# Mutating a minibinder against a phosphatase domain

The target is a phosphotyrosine protein phosphatase I domain-containing protein from an Actinomycetes bacterium.

Target sequence: MKKVLFVCVGNAGRSQMAQAFYERRGGEARSAGSRPETEVHQAVGEAMEEIGVDIWNRRPKRLEQADVEWADVVVRMRCGDVCPVISGKEYLDWNLTDPAGLCLEEVRELRAVIEQKVAAL

Starting binder, the first working design: GSLELSSNVGGYGLLRLPKDISPEEAEKLKKRAVEAVKRFKRENGIKLKKIEARVLPRRNGEPRVGVDQRIEPEHEHLRKERVRIRVRRN

This is the structural model for those sequences.
Amino acid sequence: MKKVLFVCVGNAGRSQMAQAFYERRGGEARSAGSRPETEVHQAVGEAMEEIGVDIWNRRPKRLEQADVEWADVVVRMRCGDVCPVISGKEYLDWNLTDPAGLCLEEVRELRAVIEQKVAAL
Amino acid sequence: GSLELSSNVGGYGLLRLPKDISPEEAEKLKKRAVEAVKRFKRENGIKLKKIEARVLPRRNGEPRVGVDQRIEPEHEHLRKERVRIRVRRN
Repeated sequence: MKKVLFVCVGNAGRSQMAQAFYERRGGEARSAGSRPETEVHQAVGEAMEEIGVDIWNRRPKRLEQADVEWADVVVRMRCGDVCPVISGKEYLDWNLTDPAGLCLEEVRELRAVIEQKVAAL
Repeated sequence: GSLELSSNVGGYGLLRLPKDISPEEAEKLKKRAVEAVKRFKRENGIKLKKIEARVLPRRNGEPRVGVDQRIEPEHEHLRKERVRIRVRRN
């Protein structure tokens, strides 16, 4: 399976869910944020726990050049212009809503979309 | 004293409870958390579309209350803002 780097702004929602789903399939993944938050969003942690996936202790981290170099595929989730672009590397862009401030039902819907997209990788 | 509900203006917030809290006191604090959120919204002119709260299963021995809220679409610009809301224990 390809090594995948998932990037969003906060590394507290979208990219964390995507990493967890890819790893659950046996894939090798990293995630990072262009402007990392301090912890996983509470609704995101709860929504993932509901399906038996524990991401509460994951720490958002800043995107680094080394992460991009490590990946075979970089998936960007509206992370802005700060993601380095390496010639010849595969980049995918997923236009996914920022879960900050969404209610639990809305986060569950986002979780389902991310799971489907990750399954198609 | 008092406890602190950490939340975005919209969506989901958590109230961390003392480790030795009884189920009865946890239920009481759940209700107080809902009232505190409603008061915050009234004082700031923010309309709630929906609010629900649950005493959550313990995680690493830590009891918690989850407060799930949805604000009216006219307040979308506030959704992501973070707030800390006092919840009286006594």

Nothing here is measured: every structure and every effect on binding is a model's prediction.

## Variant 1

Q: Binder R59 rests against target W56, and binder R64 grazes target E49 and W56. Is mutating R to V at position 59 and R to Y at position 64 a good or bad idea?

A: A bad idea: predicted binding drops sharply, with no reliable pose. Losing two positive charges near an acidic patch may be responsible.

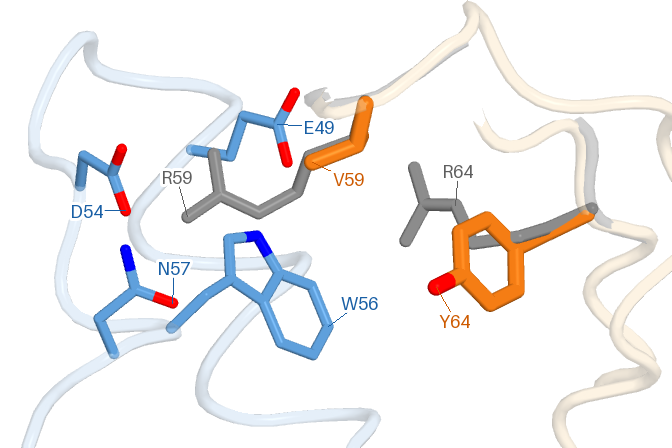
R to V at position 59 and R to Y at position 64 near target E49 and W56, with old side chains gray, new ones orange and target residues blue. Here and below, any dashes link polar atoms that lie close in one sampled model; the text goes by what most predictions agree on, which may be fewer bonds.

## Variant 2

Q: Binder loop residue G11 shares a backbone hydrogen bond with target G101, while binder Q69 brushes target C103. Suppose we mutate G to L at position 11 and Q to L at position 69. Is a poorer binder expected?

A: Yes, the model predicts a far poorer one and cannot place it confidently. Leucine may crowd the closely paired backbones.

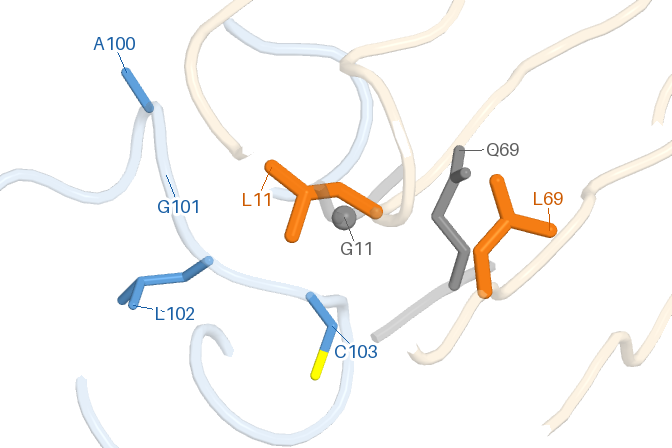
G to L at position 11 and Q to L at position 69, near target G101 and C103.

## Variant 3

Q: Binder R59 meets target W56, R70 pairs with target E106, R82 skims target E37 and E39, and R16 lacks a stable contact. Does combining R to E at position 16, R to N at positions 59 and 82, and R to K at position 70 outperform the working design?

A: No, it is predicted to underperform. Binder K70 keeps the salt bridge and R54 gains one with target E50, but binder N59 only grazes target E49. Reduced positive charge and lost tryptophan packing are plausible costs.

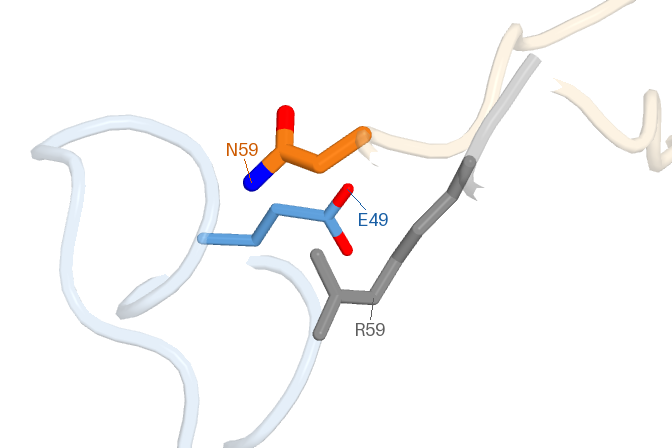
R to N at position 59, near target E49.

## Variant 4

Q: Binder L14 contacts target Q42 and, like R59, target W56. Binder D68 hydrogen-bonds to the target's L104 backbone, while binder N60 has no regular partner. Do L to I at position 14, R to K at position 59, N to F at position 60 and D to P at position 68 improve or worsen binding?

A: They greatly worsen predicted binding, leaving the pose uncertain. Proline cannot reproduce aspartate's side-chain hydrogen bonding and may distort the fourth strand.

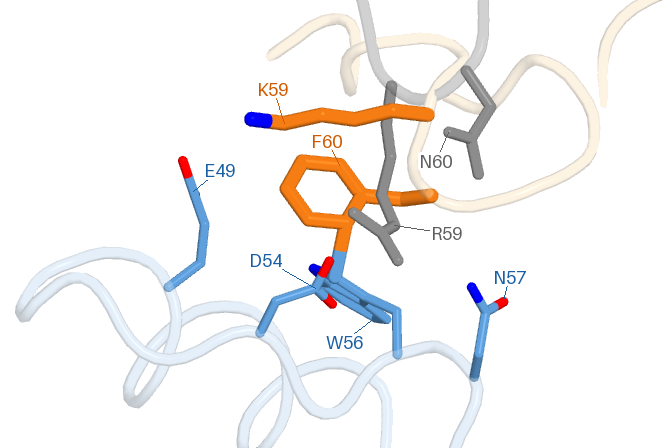
R to K at position 59 and N to F at position 60, near target E49 and W56.

## Variant 5

Q: Binder Y12 nestles among target Q42, A43, E46 and L104; binder R59, Q69 and R70 reach target W56, C103 and E106. With Y to L at position 12, R to M at position 59, Q to I at position 69 and R to K at position 70, is stronger binding predicted?

A: No, predicted binding is much weaker, with no convincing placement. Leucine may fail to fill the aromatic ring's space.

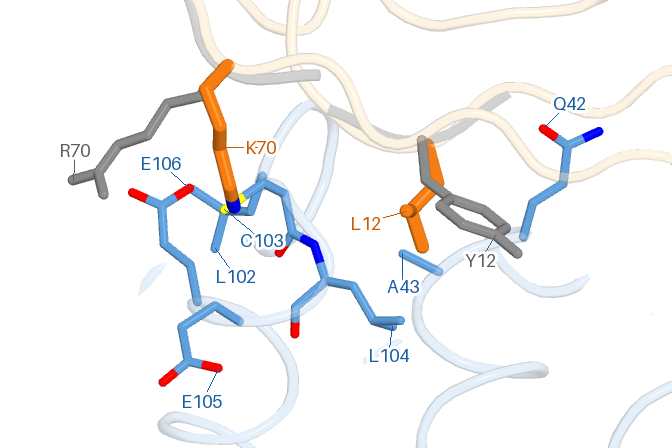
Y to L at position 12 and R to K at position 70, near target Q42, L104 and E106.

## Variant 6

Q: Binder G10 lightly touches target G101, to which binder G11 hydrogen-bonds. G to A at position 10 with G to I at position 11: good idea or bad?

A: Bad: computed binding falls steeply and no clear pose emerges. This loop may need glycine's small size or unusual backbone angles.

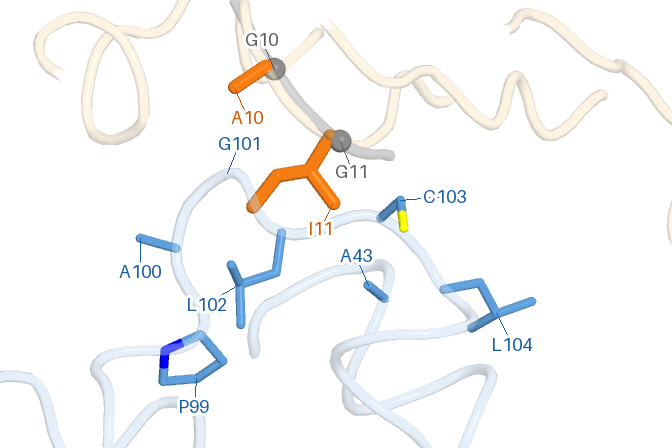
G to A at position 10 and G to I at position 11, near target G101 and L102.

## Variant 7

Q: Binder N8, G11 and R79 gather at target G101, with R79 bonding to the backbone of target D98 and A100. Binder L14 lies against target Q42 and W56. Would N to D at position 8, G to K at position 11, L to I at position 14 and R to E at position 79 make a poorer binder?

A: Yes, a much poorer one is predicted, without a dependable pose. Glutamate cannot donate hydrogen bonds as arginine does, and target D98 may repel it.

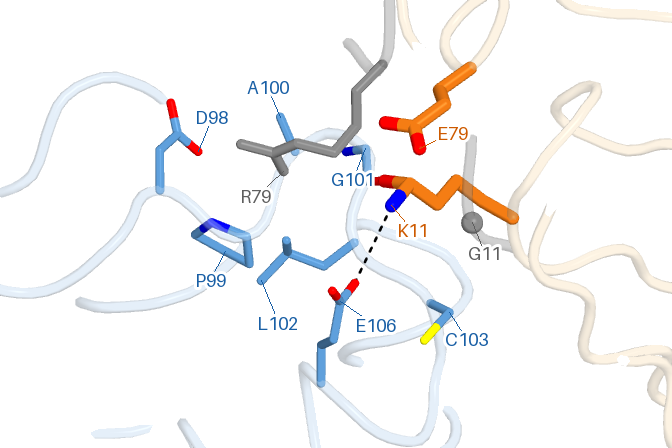
G to K at position 11 and R to E at position 79, near target D98 and G101.

## Variant 8

Q: Binder N8 and G11 meet target G101, L14 meets target Q42 and W56, and R70 pairs with target E106. Do N to D at position 8, G to L at position 11, L to M at position 14 and R to S at position 70 beat the working design?

A: No, modelled binding falls far short, and the pose is unresolved. Crowding at position 11 and losing the salt bridge could both contribute.

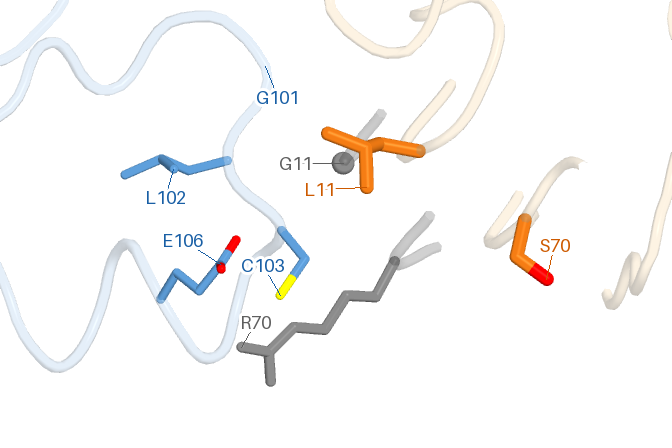
G to L at position 11 and R to S at position 70, near target G101 and E106.

## Variant 9

Q: On the binder's second strand, G13 grazes target Q42, while L14 leans on target Q42 and W56. Can you tell whether G to R at position 13 with L to N at position 14 improves or worsens binding?

A: The pair improves predicted binding, and this variant becomes the working design. Binder R13 forms a salt bridge with target E39 and lies against Q42. Binder N14 keeps the backbone hydrogen bond to target Q42 but leaves W56. The new charge pair probably helps, though neither mutation is tested alone.

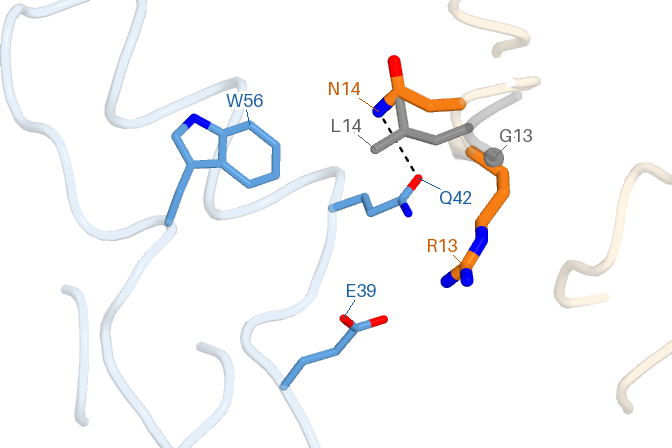
G to R at position 13 and L to N at position 14, near target E39, Q42 and W56.

## Variant 10

Q: Binder R64 now pairs with target E46, R59 meets target W56, R79 grips the target loop around A100, and K50 has no lasting contact. Do K to N at position 50, R to H at position 59, R to L at position 64 and R to Q at position 79 strengthen predicted binding?

A: No, predicted binding is far weaker, with no trustworthy pose. Removing four basic residues likely suits this acidic surface poorly.

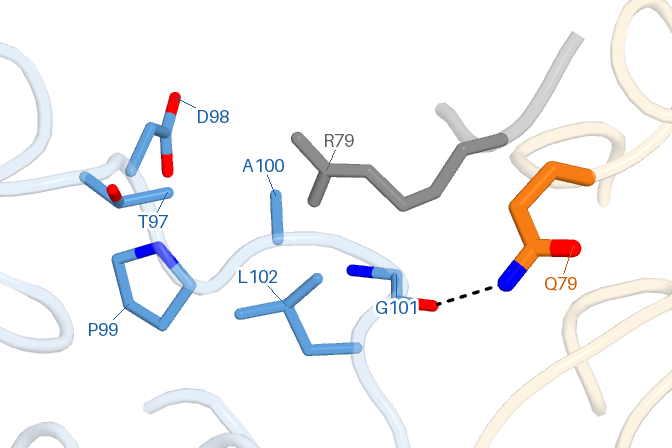
R to Q at position 79, near target D98, A100 and G101.

## Variant 11

Q: Binder R13 and K80 pair with target E39 and D98; binder R79 holds the loop around target A100, and Q69 brushes target C103. Is it a good idea to combine R to G at position 13, Q to F at position 69, R to E at position 79 and K to P at position 80?

A: No, expected binding plunges and placement becomes uncertain. Losing two salt bridges while putting an acid near target D98 may explain it.

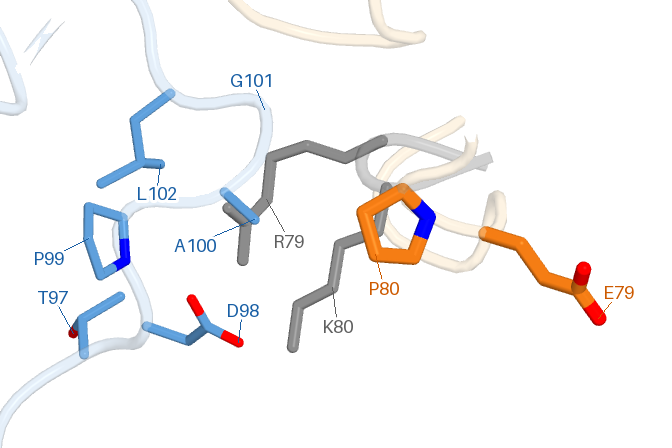
R to E at position 79 and K to P at position 80, near target D98 and A100.

## Variant 12

Q: Binder N8 and R79 touch target G101, while binder R13 and R59 meet target E39 and W56. Suppose we mutate N to S at position 8, R to K at position 13, R to E at position 59 and R to W at position 79. Does a poorer binder result?

A: Yes, a far poorer one is predicted, in a different pose. Binder K13 pairs with target D54, E59 with target R58, and W79 lies on target E50, I51 and G52. These contacts apparently cannot replace the original anchors.

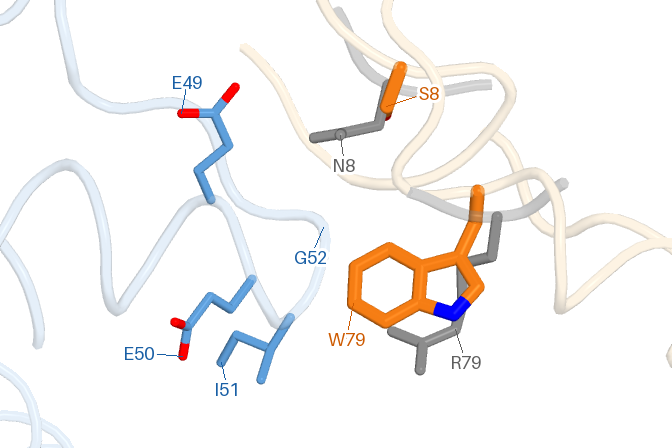
R to W at position 79 and N to S at position 8, with target E50, I51 and G52.

## Variant 13

Q: Binder G10 and R79 touch target G101, while binder R59 and R64 meet target W56 and E46. Do G to S at position 10, R to V at position 59, R to A at position 64 and R to K at position 79 outperform the working design?

A: No, the variant is predicted to underperform. Binder V59 still touches target W56, but the pose shifts: binder K79 turns to target E106, and binder N8 and G11 lose target G101. The salt bridge at position 64 also disappears. Although binder Y12 gains hydrogen bonds, the shift suggests that charge alone at position 79 cannot hold the target loop.

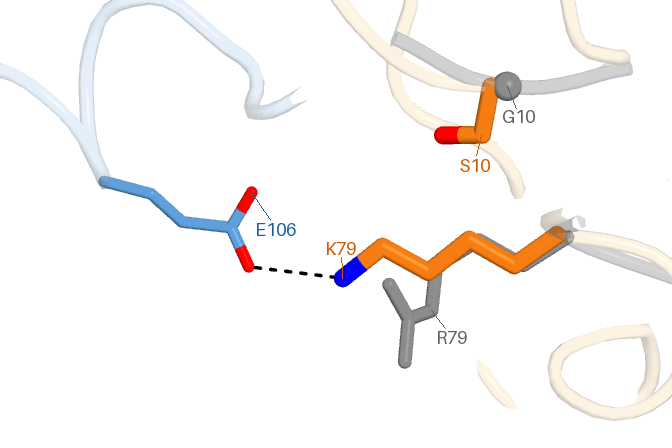
R to K at position 79 and G to S at position 10, with target E106.

## Variant 14

Q: Binder R13 pairs with target E39, and binder D68 bonds to the target's L104 backbone beside C103. Do R to T at position 13 and D to F at position 68 improve or worsen binding?

A: They severely worsen modelled binding, and no firm pose is found. Phenylalanine's bulk and lack of a polar group may disrupt the backbone contact.

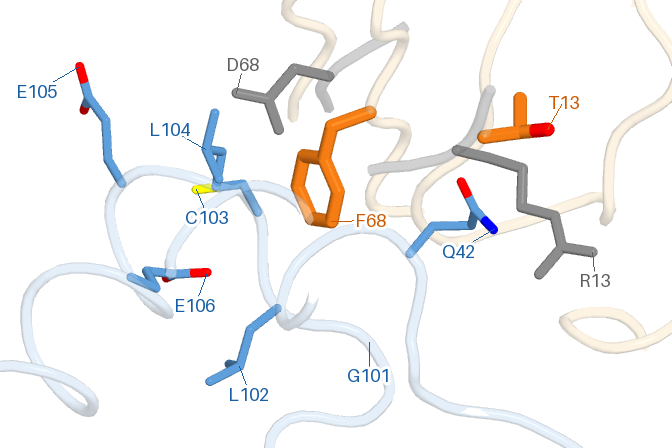
R to T at position 13 and D to F at position 68, near target Q42, C103 and L104.

## Variant 15

Q: Binder R13 and D68 still engage target E39 and L104. Is stronger binding predicted with R to F at position 13 and D to F at position 68?

A: No, much weaker binding is predicted, again with uncertain placement. Suspicion falls on the shared F68, but both variants also remove R13.

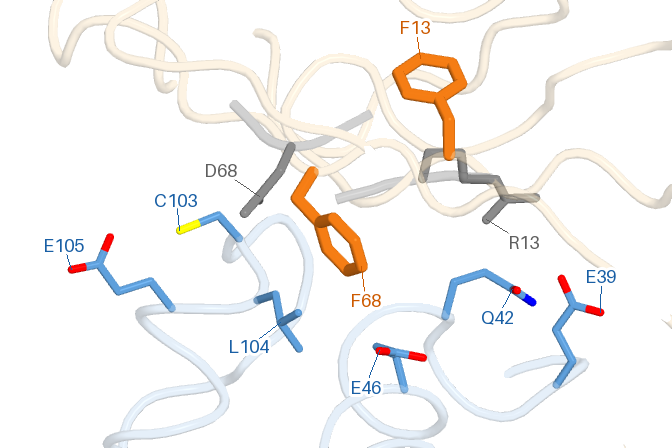
R to F at position 13 and D to F at position 68, near target E39 and L104.

## Variant 16

Q: Binder R13 contacts target E39 and Q42, while binder S6, K38 and E81 lack steady partners. S to K at position 6, R to G at position 13, K to E at position 38 and E to R at position 81: good idea or bad?

A: Good: predicted affinity rises, making this the working design. From the first strand, binder K6 takes over both of R13's contacts, which likely compensates for its removal. The other new residues make no stable target contact. The pose shifts, bringing binder N14 and L56 onto target E46, while binder R59 leaves target W56 and N14 loses its backbone bond to target Q42.

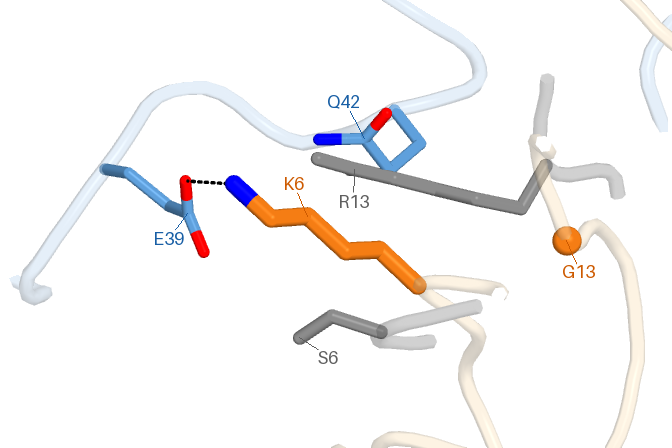
S to K at position 6 and R to G at position 13, near target E39 and Q42.

## Variant 17

Q: Binder N14 touches target Q42 and hydrogen-bonds to target E46; binder I71 has no consistent contact. Would N to L at position 14 with I to P at position 71 make a poorer binder?

A: Yes, the prediction is far poorer. Binder L14 only skims target Q42 and W56, and binder L56 loses target E46, although binder R59 gains salt bridges with target E49 and D54. Earlier designs tolerate leucine here, so the lost hydrogen bond may matter only in this pose, or proline may disturb the fourth strand.

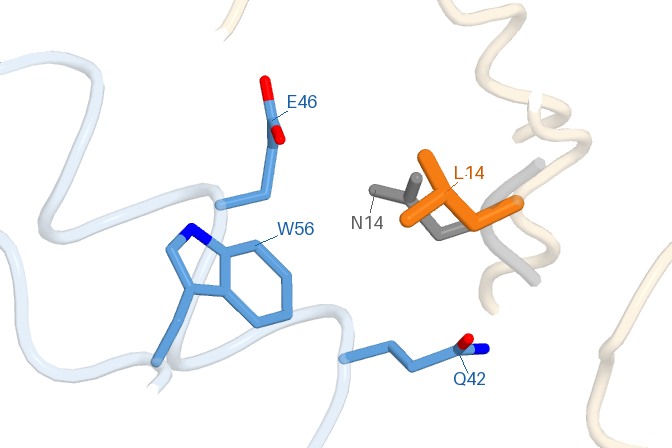
N to L at position 14, near target Q42, E46 and W56.

## What the predictions favor

Variant 16 is the best design, with far better predicted binding than the start. It carries S to K at position 6, L to N at position 14, K to E at position 38 and E to R at position 81.

Final sequence: GSLELKSNVGGYGNLRLPKDISPEEAEKLKKRAVEAVERFKRENGIKLKKIEARVLPRRNGEPRVGVDQRIEPEHEHLRKRRVRIRVRRN

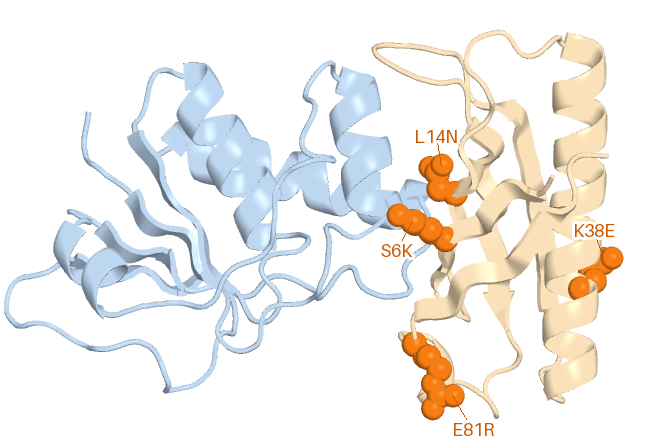
The final complex, with the target pale blue, the binder pale orange and side chains that differ from the start as orange spheres.

The predictions favor basic side chains facing the target's acids. Binder K6, R82 and R84 pair with target E39, binder R64 with target E46 and E49, and binder K80 with target D98. The binder's aromatic Y12 and polar N14 cover target Q42 and E46, while its D68 and R79 hydrogen-bond to the target backbone.

Because mutations come in groups, preferences at single positions remain inferences. The predictions favor keeping glycine at binder position 11, tyrosine at 12, aspartate at 68 and arginine at 59, 64 and 79. They argue against bulk at 11 or 68, proline in the fourth strand, and removing interface positive charge without replacing its contacts.